User: How does a small helical binder meet a surface where exposed hydrophobic side chains lie between acidic residues on one side and arginines on the other? The target is a UrcA family protein from Roseovarius.

Target sequence: MAHHPPRRAVLGWLALAGLTGTATLAQDVEEPDPTDLVPRRFSPEEFATLDRNEIYMANLALRRGRTIRIDGCSAKASAEVIRTANADRAAGLQKLRRHCGG

Starting minibinder: GIEYRKELLRRARRFIEKKSGFSKKEIRKLEDLGFEFFFAISDLKREIAKNPDDEEERRALRKLREALSDLFFLLDEAEEAQQ

Advisor: It uses its second and third helices, which face the target's hydrophobic M57 and L60, its acidic D51 and E54, and its basic R63 and R64. Every structure and outcome here reflects a computed picture of the interface, with nothing measured at the bench.

User: Should the D76E variant bind worse than the starting design?

Advisor: No, it is predicted to bind better. Position 76, on the binder's third helix, only grazes target Y56 with either side chain. Glutamate keeps the charge and adds a methylene, and the binder shifts, but the contacts do not explain the gain. This variant becomes the current lead.

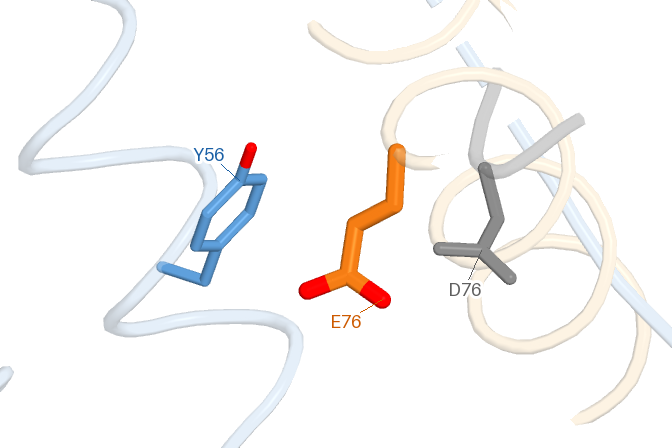
D76E beside target Y56, with the old side chain gray, the new one orange and the target blue. In every panel, a dashed line is a polar contact in that particular model; the discussion ignores those that don't recur across predictions.

User: What is the effect of G34Y, in brief?

Advisor: Strongly negative, in the prediction. Binder G34, on the second helix, just brushes target M57, and with tyrosine there the binder cannot be placed reliably. Glycine has no side chain, so it probably allows a close approach that a large ring blocks. The lead keeps G34.

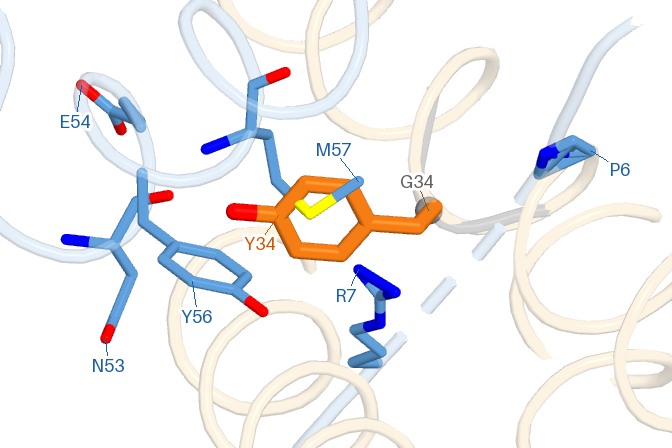
G34Y with target N53, E54, Y56 and M57.

User: True or false: E31W strengthens binding.

Advisor: False; predicted binding weakens. Binder E31, on the second helix, rests against target L60 and forms a salt bridge with target R64. Tryptophan touches both but cannot pair with the charge, and the binder adopts a different pose. The added packing seems a poor trade for the polar link, so E31 stays.

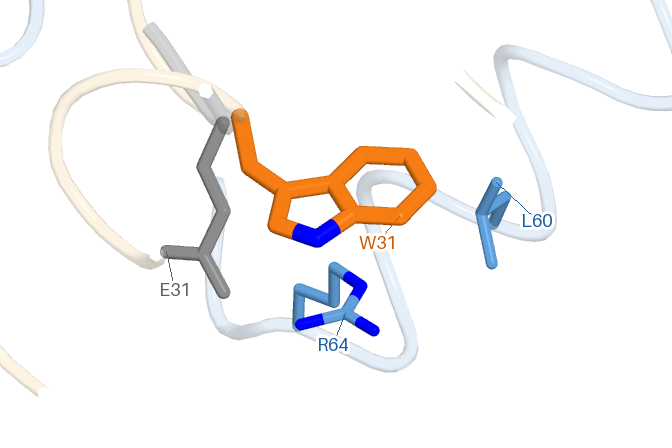
E31W with target L60 and R64.

User: Would R65V compromise the binder's hold?

Advisor: Yes, it is expected to do so severely. From the third helix, binder R65 forms salt bridges with target D51 and E54 and a hydrogen bond to the backbone of target T49. Valine is short and nonpolar, so it can offer none of these, which may be why no dependable pose emerges. The change is dropped.

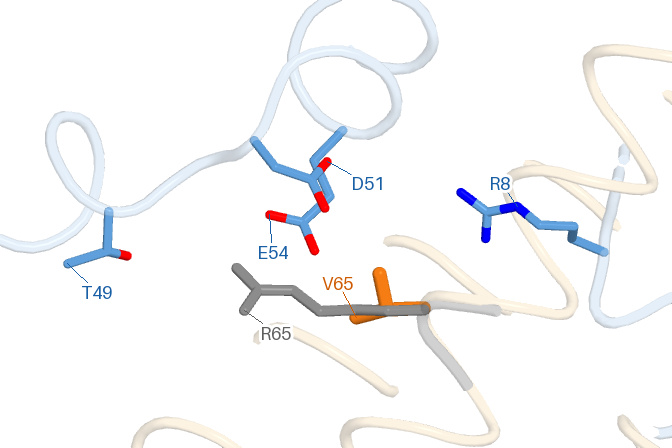
R65V with target T49, D51 and E54.

User: Is the binder improved by F35R?

Advisor: It appears not; modelled binding is far worse. Binder F35, on the second helix, lies against target L60, A61, R64 and R66. Arginine leaves the binder's placement uncertain, plausibly because it both removes a hydrophobic ring and brings positive charge toward the target's arginines. The lead keeps F35.

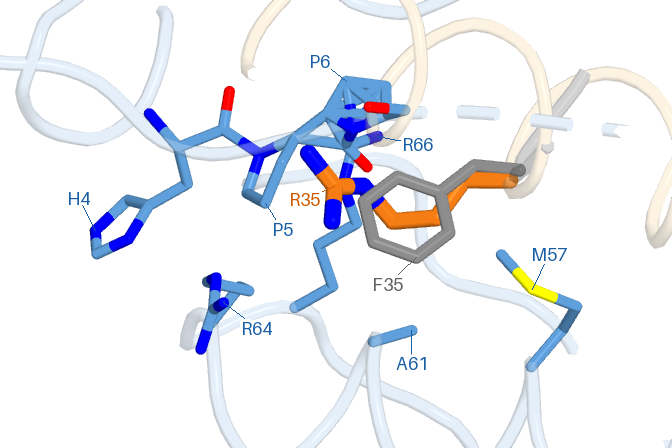
F35R with target M57, A61, R64 and R66.

User: Should R65K bind worse than the current lead?

Advisor: No, the prediction is for better binding. Lysine preserves the salt bridges to target D51 and E54 while giving up arginine's hydrogen bond to the target T49 backbone, and the pose shifts. That bond therefore looks dispensable. A more compact charged group may fit the acidic pair better, though the contacts do not establish this. The current lead is now R65K/D76E.

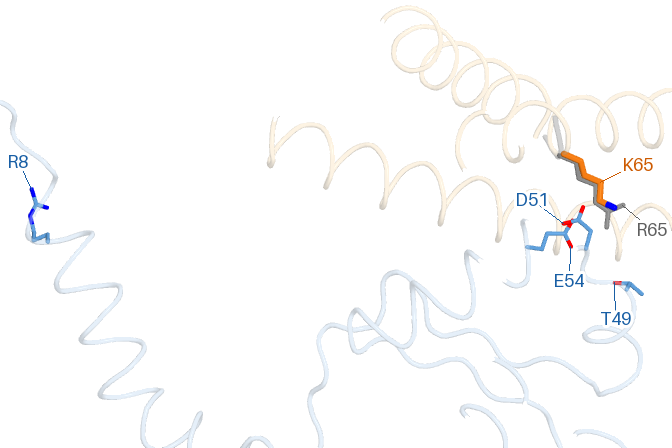
R65K with target T49, D51 and E54.

User: What effect does G34Y have on this new lead?

Advisor: A strongly negative one is predicted again. Glycine's glancing contact with target M57 gives way to a complex with no trustworthy arrangement. Lysine at binder position 65 apparently does nothing to make room for a ring here, and glycine stays.

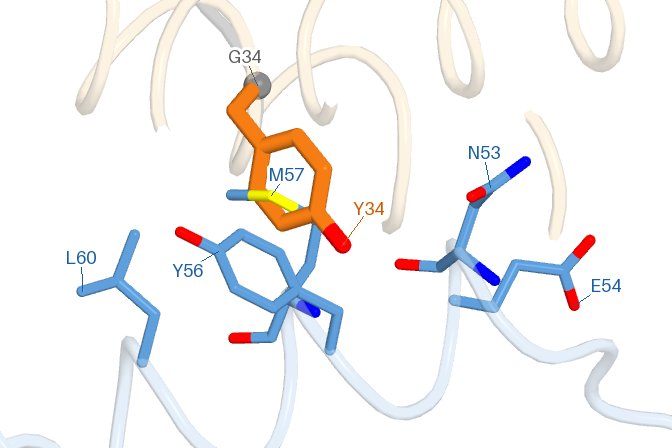
G34Y with target N53, E54, Y56, M57 and L60.

User: True or false: K65D tightens binding.

Advisor: False; computed binding becomes much weaker. Binder K65 pairs with target D51 and E54, whereas aspartate would point a negative charge at those acids, and no reliable pose results. Taken with valine and arginine, this suggests that the position needs a positive charge on a long side chain. K65 is retained.

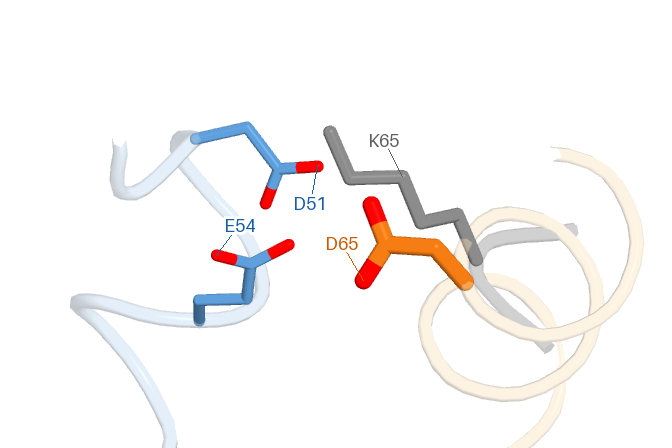
K65D with target D51 and E54.

User: Is L75I likely to loosen the hold?

Advisor: Unlikely; the predicted hold stays about the same. Binder L75, on the third helix, contacts target Y56 and M57. Isoleucine keeps only M57, in a shifted pose. Similar size and hydrophobicity probably make the exchange tolerable, but with no gain the lead keeps leucine.

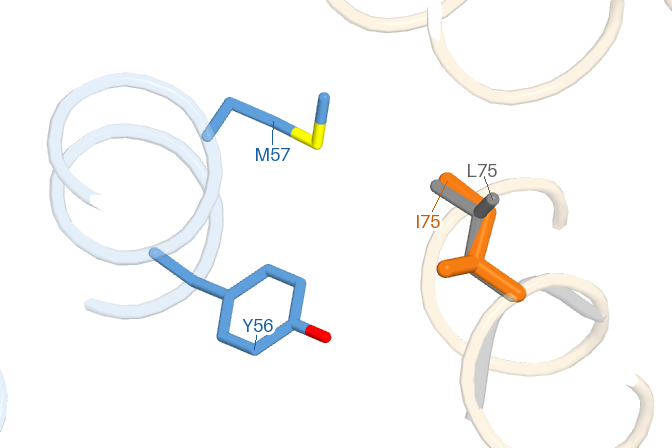
L75I with target Y56 and M57.

User: Does G34V improve the binder?

Advisor: It seems not; predicted binding falls sharply. Where glycine skims target M57, valine leaves the binder without a convincing placement. Valine is much smaller than tyrosine, so the likely lesson is that even moderate bulk crowds this spot. A residue with little contact can still matter for the space it leaves, and G34 remains.

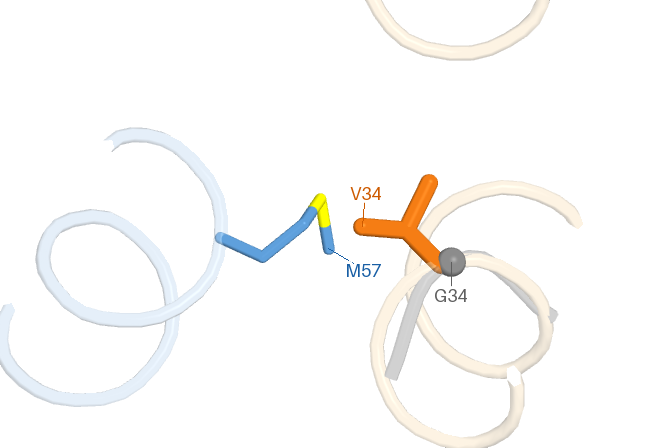
G34V with target M57.

User: Should the E31N variant bind worse than the current lead?

Advisor: Yes, far worse by prediction. Asparagine still touches target L60, but glutamate's salt bridge to target R64 disappears and the binder shifts. Asparagine is neutral and a methylene shorter, so it may lack the reach to substitute a hydrogen bond. The change is not kept.

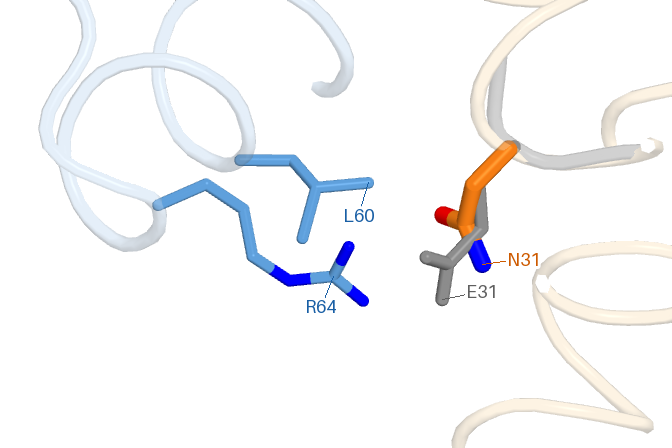
E31N with target L60 and R64.

User: And the effect of E31W, now that the lead carries K65?

Advisor: Negative, and this time the computed loss is large. Tryptophan again leans on target L60 and R64 in a different pose, without glutamate's salt bridge. In both backgrounds, simply touching that arginine appears insufficient, so the lead is unchanged.

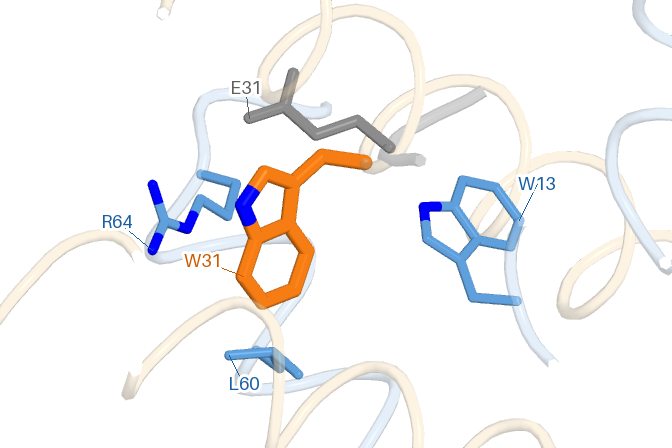
E31W with target W13, L60 and R64.

User: True or false: R14K makes binding stronger.

Advisor: False; modelled binding is essentially unchanged. Position 14 is on the binder's first helix, where neither side chain makes lasting contact with the target. The pose shifts, but exchanging positive residues away from the interface seems to matter little. R14 stays.

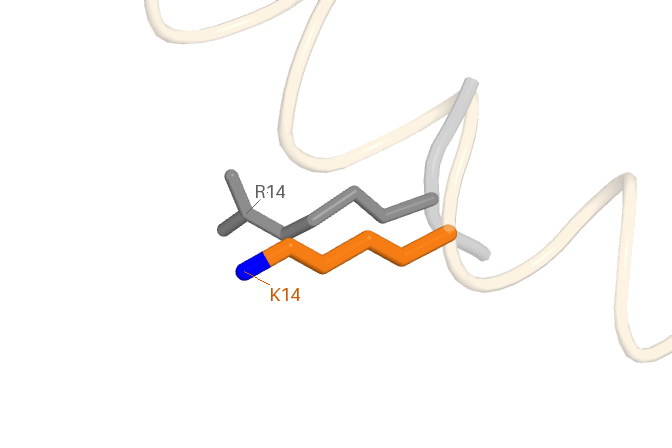
R14K on the binder, with no target residue near enough to be drawn.

User: Would F39W compromise the hold on the target?

Advisor: Probably not; the hold is expected to stay much the same. Either ring at this second-helix position rests on target R40. The binder shifts and its F38 picks up contact with target I68, without a clear net benefit. The larger aromatic seems tolerated, but the lead keeps F39.

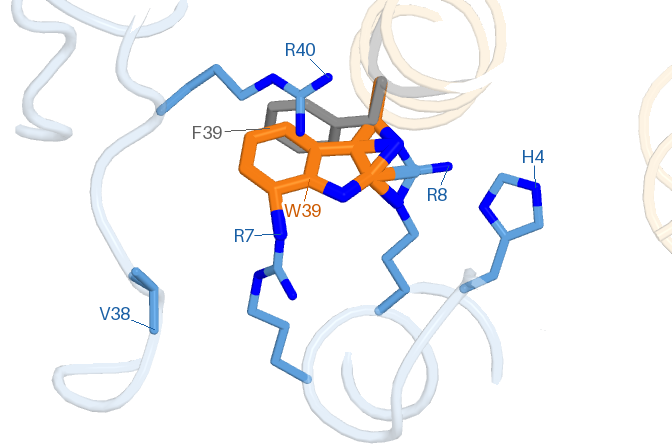
F39W with target residues including V38 and R40.

User: Is F35D an improvement?

Advisor: It appears not; predicted binding worsens. In the current lead, binder F35 contacts target M57, L60, A61, R64 and R66. Aspartate keeps only R66, forming a salt bridge with it, while binder D32 switches its own bridge from target R66 to R64 as the pose shifts. A complementary charge may explain why the loss is milder than with arginine, yet it does not seem to replace the ring's broad packing. F35 is kept.

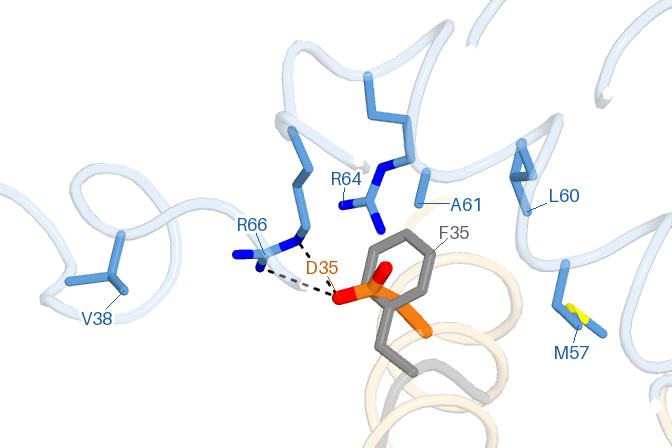
F35D with target M57, L60, A61, R64 and R66.

User: Should F72V bind worse than the current lead?

Advisor: No, it is predicted to bind far better. Binder F72, on the third helix, sits against target N53 and Y56. Valine keeps both contacts and adds target M57 as the binder shifts. A smaller residue touching more of the target suggests that the ring hinders a close fit. The current lead becomes R65K/F72V/D76E.

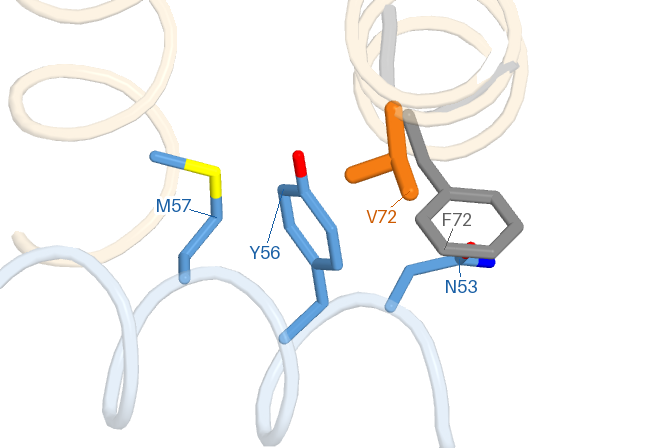
F72V with target N53, Y56 and M57.

User: What is the effect of E31Q?

Advisor: Neutral, as modelled. Glutamine stays against target L60 and replaces the salt bridge to target R64 with a hydrogen bond. That arginine also gains packing from binder R28 and a salt bridge from binder D32. Set beside asparagine and tryptophan, this suggests that length and a polar link matter more than charge itself, although the neighbors may be compensating. The lead keeps E31.

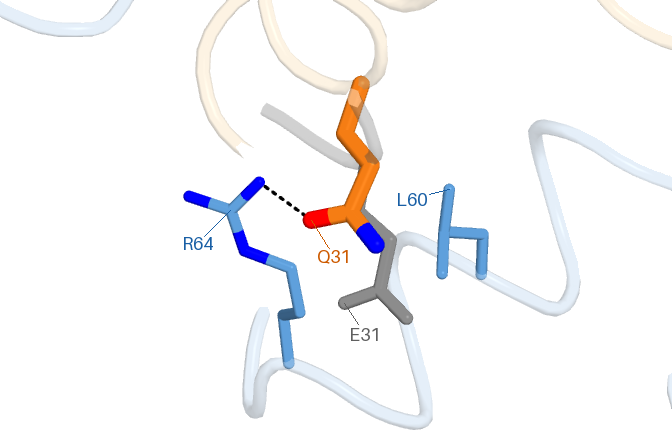
E31Q with target L60 and R64.

User: Which design comes out best overall?

Advisor: R65K/F72V/D76E, which is predicted to bind far better than the start and has a confidently modelled interface. Each of its changes helps when introduced, with F72V giving the largest step.

Final sequence: GIEYRKELLRRARRFIEKKSGFSKKEIRKLEDLGFEFFFAISDLKREIAKNPDDEEERRALRKLKEALSDLVFLLEEAEEAQQ

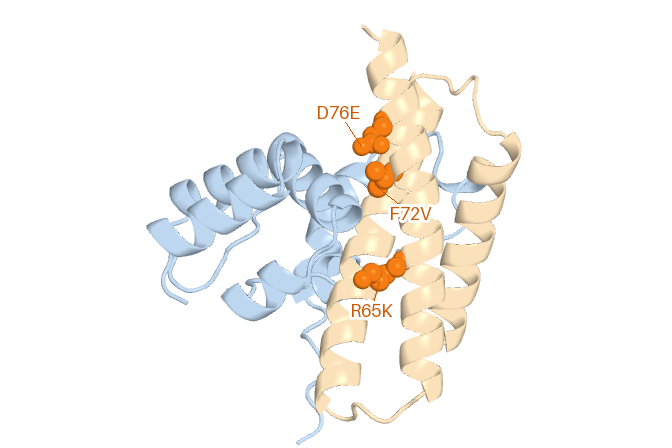
The whole final complex, with the target pale blue, the binder pale orange and the side chains of R65K/F72V/D76E as orange spheres.

User: So what does this target want from a binder?

Advisor: The predictions favor a closely fitted hydrophobic center around target M57. On the binder, that means the F35 ring across target M57, L60, A61 and R64, glycine at 34, and compact valine in preference to phenylalanine at 72. Binder F38 and L68 also pack into this center, though no variant tests them. Position 75 accepts leucine or isoleucine, and 39 phenylalanine or tryptophan.

Around that center, they favor polar side chains with enough reach. Binder position 65 needs a positive charge for target D51 and E54, with lysine ahead of arginine. Binder position 31 suits glutamate or glutamine, linked to target R64. At binder position 76, glutamate is preferred to aspartate and ends up resting on target Y56.

The binder changes to avoid are added bulk at 34, a charged replacement for the ring at 35, a short nonpolar or acidic residue at 65, and a shortened or bulky side chain at 31 that loses the polar link to target R64.